Biochemist: How does an antibody grip a surface that mixes exposed acids with greasy side chains and a bare strand edge? That is the problem on this BA_5709 family CxxH/CxxC protein from Exiguobacterium.

The target is: MKKRRRFFFKEEKAVEKKVCKEHVEIALDIIVDETGEYPLLEELSTSGQVKCEFCDADATYVVSSKK

The starting Fv, numbered sequentially along each chain, is: VH: QVQLQESGPGLVKPSETLSLTCTVSGGSFSSNLRRLGWIRQPPGKGLEWIGSILLSGTAYYNPSLKSRVTISVDTSKNQFSLKMNSMTAADTAVYYCARDPLYRSVSSGGSLLASFRYWGQGTLVTVSS VL: QSALTQPPSVSGAPGQRVAISCTGSSAYIGADTAIHWYQQLPRTAPKLLIYGSSLRASGVPDRFSGSQSGTSASLVITGLQPEDEADYFCQSFNDSTGVSVFGTGTKVTVL

Structure prediction before any mutation:
Amino acid sequence: MKKRRRFFFKEEKAVEKKVCKEHVEIALDIIVDETGEYPLLEELSTSGQVKCEFCDADATYVVSSKK
Amino acid sequence: QVQLQESGPGLVKPSETLSLTCTVSGGSFSSNLRRLGWIRQPPGKGLEWIGSILLSGTAYYNPSLKSRVTISVDTSKNQFSLKMNSMTAADTAVYYCARDPLYRSVSSGGSLLASFRYWGQGTLVTVSS
Amino acid sequence: QSALTQPPSVSGAPGQRVAISCTGSSAYIGADTAIHWYQQLPRTAPKLLIYGSSLRASGVPDRFSGSQSGTSASLVITGLQPEDEADYFCQSFNDSTGVSVFGTGTKVTVL
């Protein structure tokens, strides 16, 4: 008896990168390359809660694929 | 690392057509949202945007040059090109290709913004008999 | 006639502060736009310095800062260094037309 193959559903969640000021550029490129969407740049309302994804500095921006 | 390189003739006769190619390497060239541009600079003068093209093929031109400029893209070769008709001595300049990241910003009311993050080295084009 | 106007030149001694203005119509500087800045060293391609009016490009020292208010934007260099002697250009993009425009350019001289 052959097992059925399952297809992965593509998740529709927005992709987000929380970054320091120095890593906004890299995050913009990653969002375009991974999602094919124009990135949205937004300043975080609360700094110091999360570290930059690319270094040890506090994240102060979020770059996302949301519209 | 994204790299851009201009190629084409350095000397063009008056009234003839300039044809330049920019080859993009070292990064993604496949997103239809990428915007690629041509900018020129006459010796000792400022920068002039000539035009830009999305990888989808939609092109935008400097209104002062639009009647004689065509920009095109060949995604299979990772190249985009500039043709400029009816060259004169006033068109002598260094010609750059550059890549625009496009993004929206909440601080700009959600409007699209475009800057030129990656630049080629530039190629001098002289228009002379 | 350029849509973005800059002073032709500014100068300062090492360690001083210089500021470069960029002014234009609301089509290119306003609430729905941002100003980008480029440094061009002699015989080199321009280098992105500031984008989104105030964000420094990768590797740019924090003595460079940008701001925008109304139909004016400013690039400020503090602690001026000899290597800052270059041409500086502002640039914007009009979303409704797809048109980019560069400012007239400013030569910074370090005395």

Structural biologist: Every structure and binding outcome here is computed, not measured. The target offers a helix bearing Glu25, Leu28, Asp29 and Asp33, then a loop with Tyr38 and Pro39 leading into a strand at Leu40 and Leu41. The starting design is our reference until something beats it.

Biochemist: Heavy Arg104, in CDR-H3, pairs its backbone with target Pro39 and Leu41 and rests on Leu40. How would Arg104Tyr fare?

Structural biologist: Likely worse than the reference. Tyrosine keeps those contacts and adds target Tyr38 and Lys66, so contacts don't explain it. Losing a positive charge near an acidic site may matter.

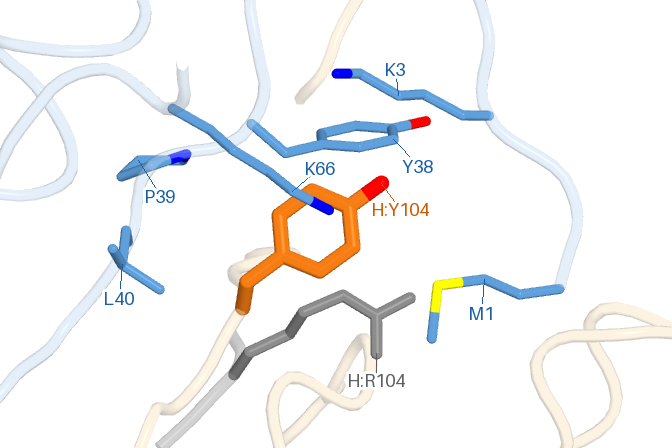
Heavy Arg104Tyr near target Tyr38, Pro39, Leu40 and Lys66, with the old side chain gray, the new one orange and the target blue. Dashes in these pictures mark polar contacts in a single prediction; some don't hold up in repeat predictions, and the text doesn't count them.

Biochemist: Heavy Tyr103 lies against target Leu28, Pro39 and Leu41. Your verdict on Tyr103Thr?

Structural biologist: Looser, by prediction. Threonine still meets Leu28 and hydrogen bonds to the Pro39 backbone, but no longer reaches Leu41. It is probably too small to cover this hydrophobic patch.

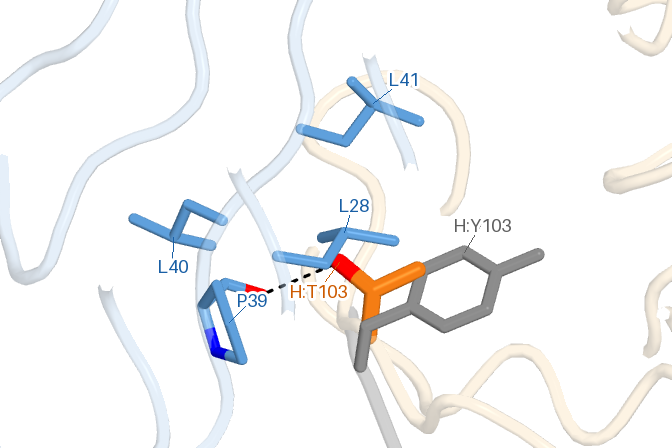
Heavy Tyr103Thr beside target Leu28, Pro39 and Leu41.

Biochemist: Heavy Tyr118 only grazes target Asp29. Could Tyr118Leu tighten the hold?

Structural biologist: No, a looser hold is expected. Leucine makes no lasting contact, and heavy Arg99 loses its salt bridge to Asp29. The ring may help support the loop's base.

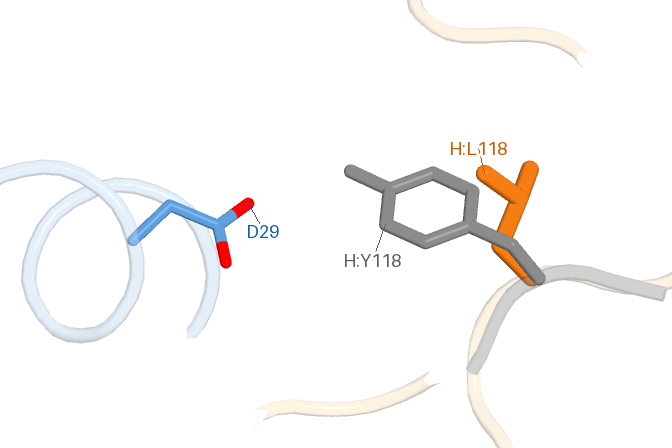
Heavy Tyr118Leu with target Asp29.

Biochemist: Heavy Leu112 sits against target Tyr38. How would the binder do with Leu112Tyr?

Structural biologist: Likely worse. The new ring also meets Tyr38, and heavy Arg104 picks up target Lys67, so the contacts offer no clear cause.

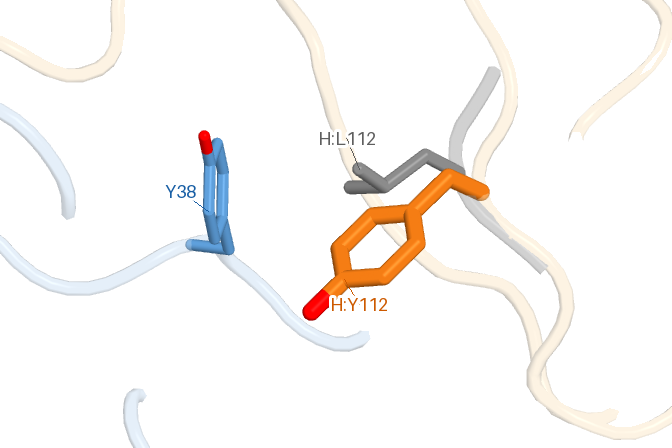
Heavy Leu112Tyr beside target Tyr38.

Biochemist: Light Leu55, in CDR-L2, touches target Tyr61. Is Leu55Val tighter, looser or the same?

Structural biologist: Predicted looser. Valine still touches Tyr61, but being shorter, it may fill the space less well.

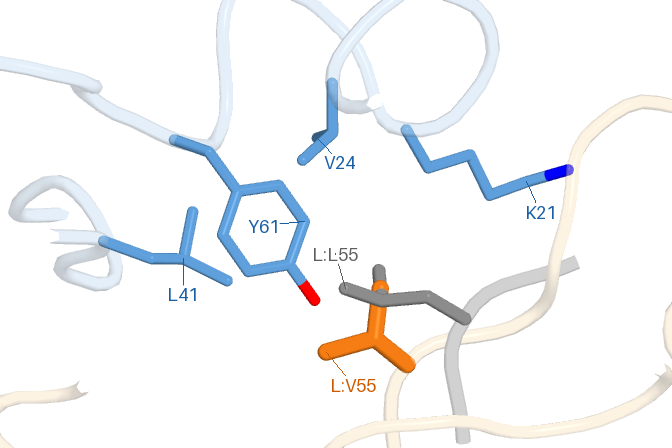
Light Leu55Val near target Val24, Leu41 and Tyr61.

Biochemist: Heavy Arg34, in CDR-H1, forms salt bridges with target Asp29 and Asp33, while heavy Leu102 and Leu112 contact Tyr38. Could Arg34Ser, Leu102Tyr and Leu112Ile together strengthen the grip?

Structural biologist: No, the predicted grip is far weaker, and no reliable binding mode emerges. Serine cannot replace those salt bridges, which is a plausible cause, but the three mutations aren't separated.

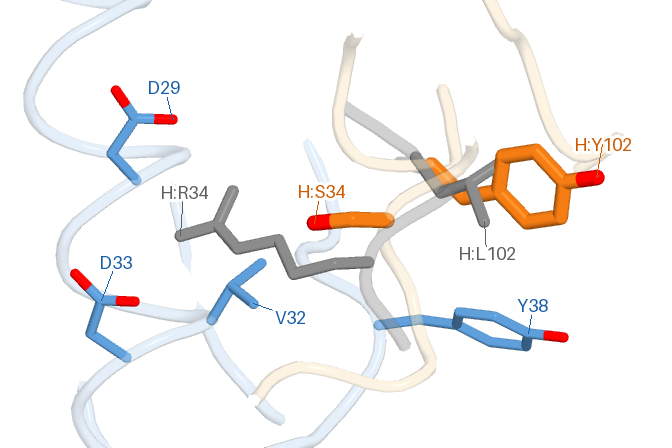
Heavy Leu102Tyr and Arg34Ser with target Asp29, Asp33 and Tyr38.

Biochemist: Back to light Leu55, against target Tyr61. How would Leu55Glu compare?

Structural biologist: Likely far worse than the reference. Glutamate keeps the contact and even hydrogen bonds to Tyr61. That probably cannot repay stripping water from a charge in a partly hydrophobic spot.

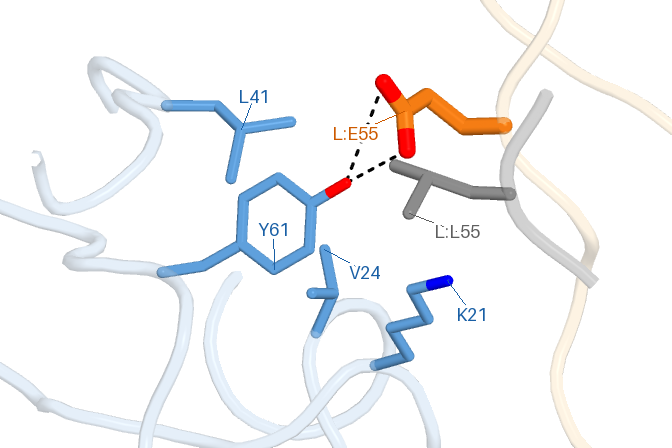
Light Leu55Glu near target Lys21, Val24, Leu41 and Tyr61.

Biochemist: Heavy Gly110 and Ser115 have no regular partner on the target. Your call on Gly110Asn with Ser115Trp?

Structural biologist: Looser in the model. Tryptophan reaches target Leu28 and asparagine brushes Leu40, while heavy Arg99 loses its bridge to Asp29. Added bulk or the loss of glycine's flexibility may disturb CDR-H3.

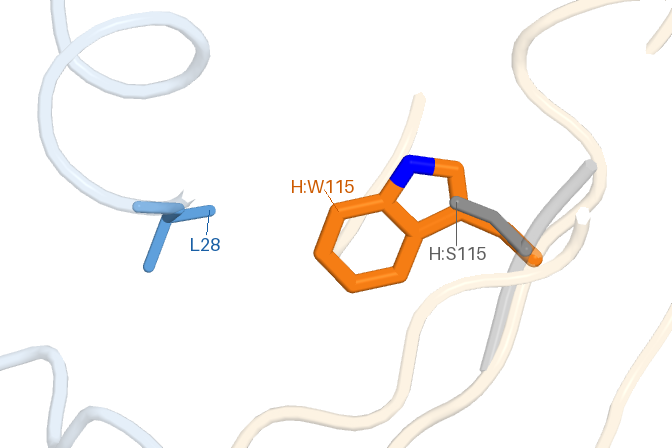
Heavy Ser115Trp beside target Leu28.

Biochemist: Heavy Ser105 skims target Leu40 and Leu41. Could Ser105Arg hold more tightly?

Structural biologist: No, it is predicted to hold more loosely. Arginine skims the same leucines and finds no acid, so its charge seems to buy nothing.

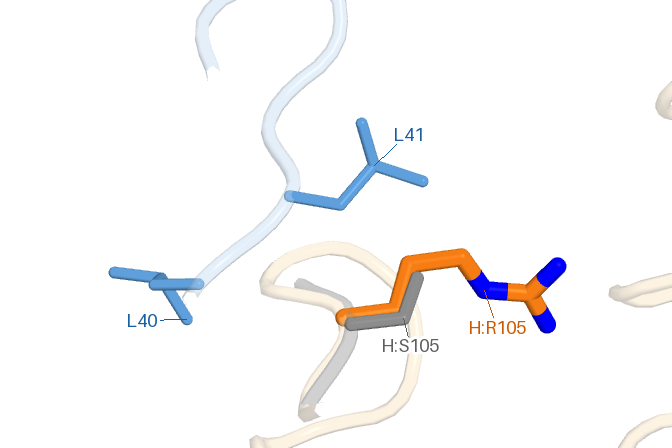
Heavy Ser105Arg near target Leu40 and Leu41.

Biochemist: Suppose heavy Leu112Arg, at target Tyr38, comes with light Leu55Tyr, at target Tyr61. How does that fare?

Structural biologist: Likely far worse. Both contacts persist, arginine adds a hydrogen bond to Tyr38, and tyrosine reaches target Leu41. But the binder shifts on the target, suggesting that one or both larger residues fit poorly.

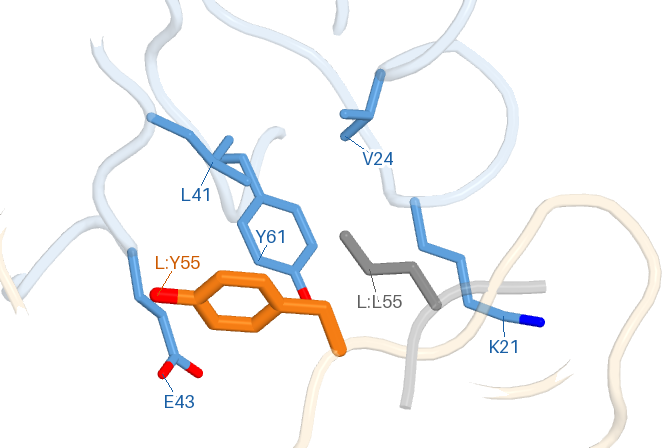
Light Leu55Tyr near target Val24, Leu41 and Tyr61.

Biochemist: Heavy Leu33 covers target Gly36, Glu37 and Tyr38, heavy Leu102 meets Tyr38, and heavy Tyr103 spans Leu28, Pro39 and Leu41. Your verdict on Leu33Val, Leu102Val and Tyr103Phe?

Structural biologist: Predicted tighter, so this becomes the reference. Heavy Val33 trades target Gly36 for Val32, while heavy Val102 and Phe103 keep their partners. Smaller aliphatic residues and a ring without a hydroxyl may settle more snugly, though none can be credited alone. Heavy Arg99 loses its Asp29 bridge here too, so that loss needn't be decisive.

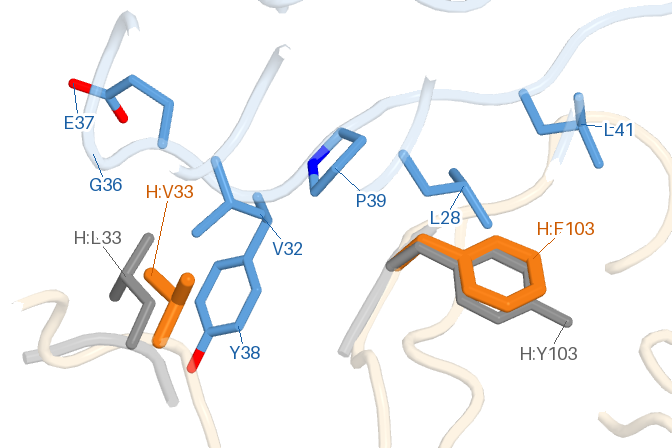
Heavy Leu33Val and Tyr103Phe among target Leu28, Val32, Tyr38, Pro39 and Leu41.

Biochemist: Heavy Ser28 now hydrogen bonds to target Asp33, heavy Val102 meets Tyr38, and light Arg56 sits near the like-charged target Lys21. Could heavy Ser28Tyr and Val102Leu with light Arg56Glu improve the hold?

Structural biologist: No, the modelled hold loosens. Glutamate pairs with Lys21, leucine keeps Tyr38, and tyrosine leans on Asp33 without the hydrogen bond. Heavy Arg99 replaces Arg117 at target Asp29, and the light chain gains bonds to Glu22 but loses one to Glu25. With so many trades, the cause is unclear.

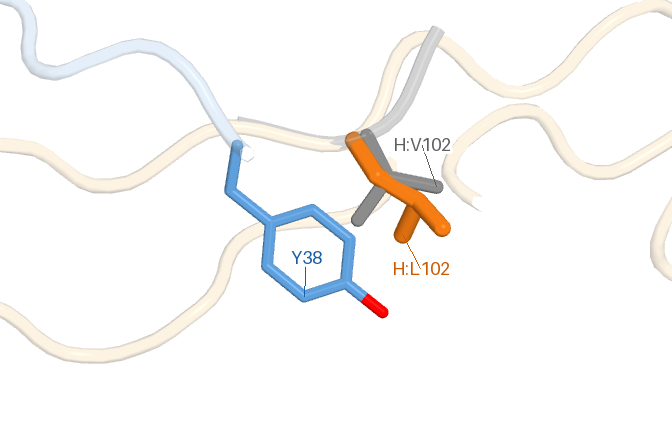
Heavy Val102Leu beside target Tyr38.

Biochemist: Heavy Asn32 and Arg35, in CDR-H1, make no persistent target contact. How would Asn32Gly with Arg35Leu do?

Structural biologist: Likely better, and both carry forward into the reference. Neither new residue engages the target, but heavy Val33 gains target Gly36, and heavy Asp100 approaches the like-charged Asp29. The benefit is presumably indirect, perhaps through loop shape.

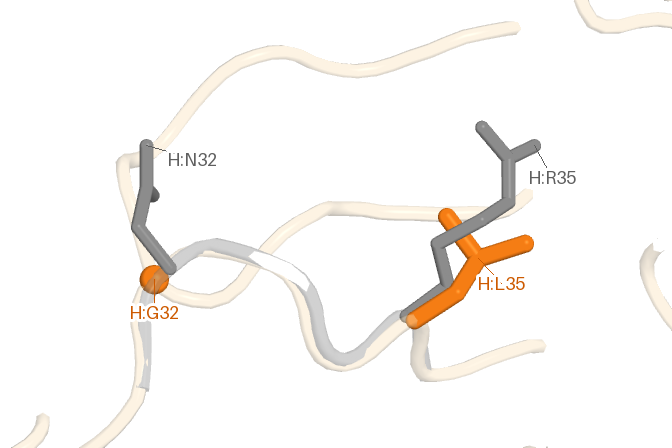
Heavy Asn32Gly and Arg35Leu, with the old binder laid onto the new pose and no target residue close enough to draw.

Biochemist: Take that Asp100 near target Asp29, heavy Arg104 along Pro39 to Leu41, and light Leu55, now against Lys21, Val24 and Tyr61. Your verdict on heavy Asp100Arg and Arg104Met with light Leu55Glu?

Structural biologist: Far looser by prediction, with no dependable placement on the target. Leu55Glu was very costly alone and may account for this, so we can't judge the other two.

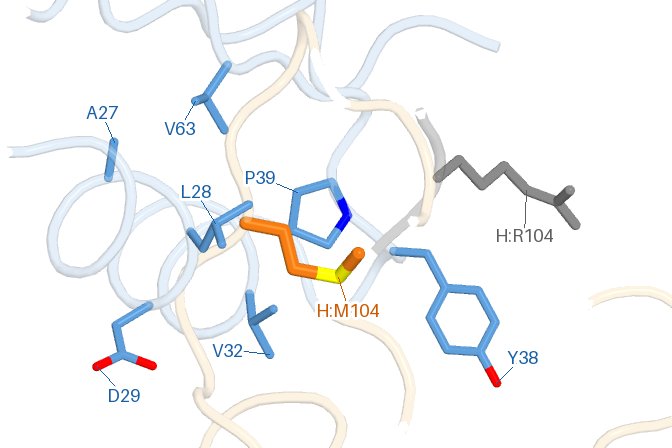
Heavy Arg104Met, laid onto the earlier design's pose, with target Leu28, Val32, Tyr38 and Pro39.

Biochemist: Heavy Pro101 just brushes target Leu28. Could Pro101Leu give a firmer hold?

Structural biologist: Yes, a firmer hold is predicted, making this the reference. Leucine lies against target Glu25 and Leu28, probably covering helix surface that proline couldn't reach. Heavy Asp100 eases away from Asp29, and heavy Ser31 engages target Val32 as heavy Val33 lets go of it and Glu37.

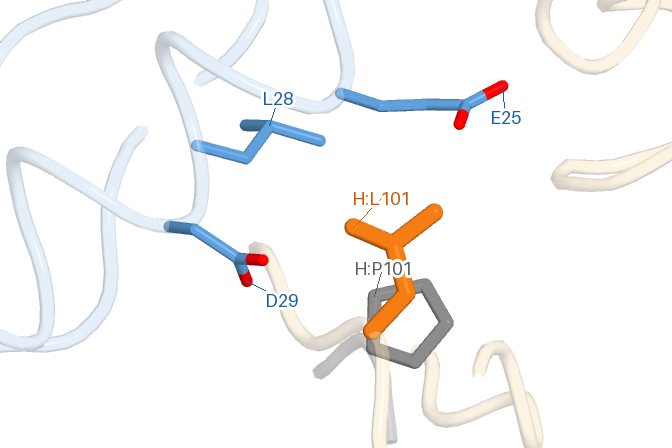
Heavy Pro101Leu beside target Glu25, Leu28 and Asp29.

Biochemist: Heavy Asp100 now grazes target Asp29, and heavy Gly110 has no steady partner. Heavy Val106 contacts target Leu40 and Glu42 and pairs its backbone with Leu41. How would Asp100Asn, Val106Thr and Gly110Arg fare?

Structural biologist: Likely worse. Asparagine loses touch, threonine only skims the strand, and arginine brushes Leu40. Heavy Arg104 and Tyr118 gain hydrogen bonds while Ser31 loses one. Weaker strand packing may contribute, though both variants replacing Gly110 have fared worse.

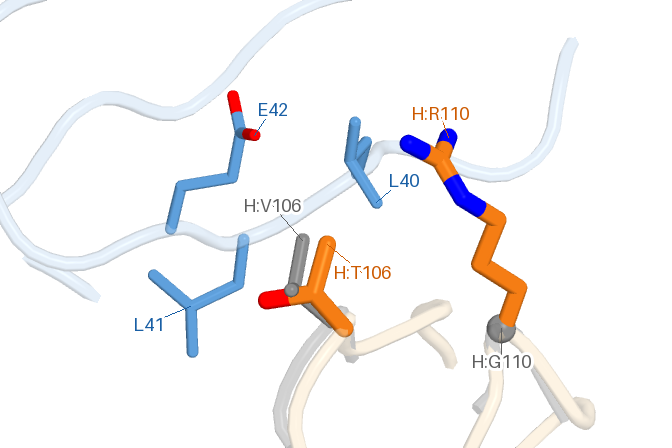
Heavy Val106Thr and Gly110Arg near target Leu40, Leu41 and Glu42.

Biochemist: With heavy Val106 on that strand and heavy Ser111 making no stable contact, what is your verdict on Val106Pro plus Ser111Arg?

Structural biologist: About the same in the prediction, so the reference stays. Arginine finds no partner. Proline keeps target Glu42 but loses Leu40 and, lacking an amide hydrogen, the bond to Leu41. Its rigidity might compensate.

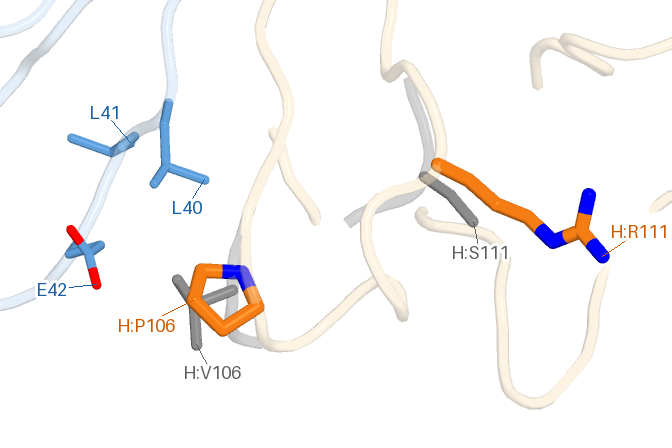
Heavy Val106Pro and Ser111Arg near target Leu40, Leu41 and Glu42.

Biochemist: Which design comes out best overall?

Structural biologist: The one with heavy Asn32Gly, Leu33Val, Arg35Leu, Pro101Leu, Leu102Val and Tyr103Phe. It is predicted to bind far better than the start, with a confidently modelled interface.

Its sequence is: VH: QVQLQESGPGLVKPSETLSLTCTVSGGSFSSGVRLLGWIRQPPGKGLEWIGSILLSGTAYYNPSLKSRVTISVDTSKNQFSLKMNSMTAADTAVYYCARDLVFRSVSSGGSLLASFRYWGQGTLVTVSS VL: QSALTQPPSVSGAPGQRVAISCTGSSAYIGADTAIHWYQQLPRTAPKLLIYGSSLRASGVPDRFSGSQSGTSASLVITGLQPEDEADYFCQSFNDSTGVSVFGTGTKVTVL

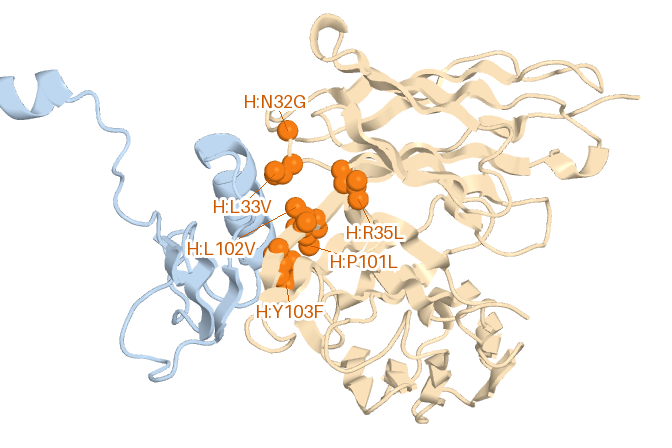
The whole final complex, with the target pale blue, the binder pale orange and side chains that differ from the start as orange spheres.

Biochemist: So what does this target want from a binder?

Structural biologist: The predictions favor a hydrophobic center flanked by paired charges. Heavy Leu101 and an aromatic ring at heavy 103 cover target Leu28, with the ring extending to Pro39 and Leu41. Modest aliphatic residues at heavy 33, 102 and 112 surround target Tyr38, and light Leu55 suits Tyr61. Heavy Arg104 and Val106 pair with the strand backbone, although the bond from 106 seems dispensable. Arginines answer the helix acids: heavy Arg34 takes Asp29 and Asp33, Arg99 takes Asp29, and Arg117 takes Glu25.

The predictions argue against an acid or a shorter side chain at light 55, a small polar residue at heavy 103, tyrosine at heavy 104 or 112, and losing heavy Tyr118. Be wary of replacing heavy Arg34 or Gly110, though those were changed only in combinations, and of adding a charge that has no partner.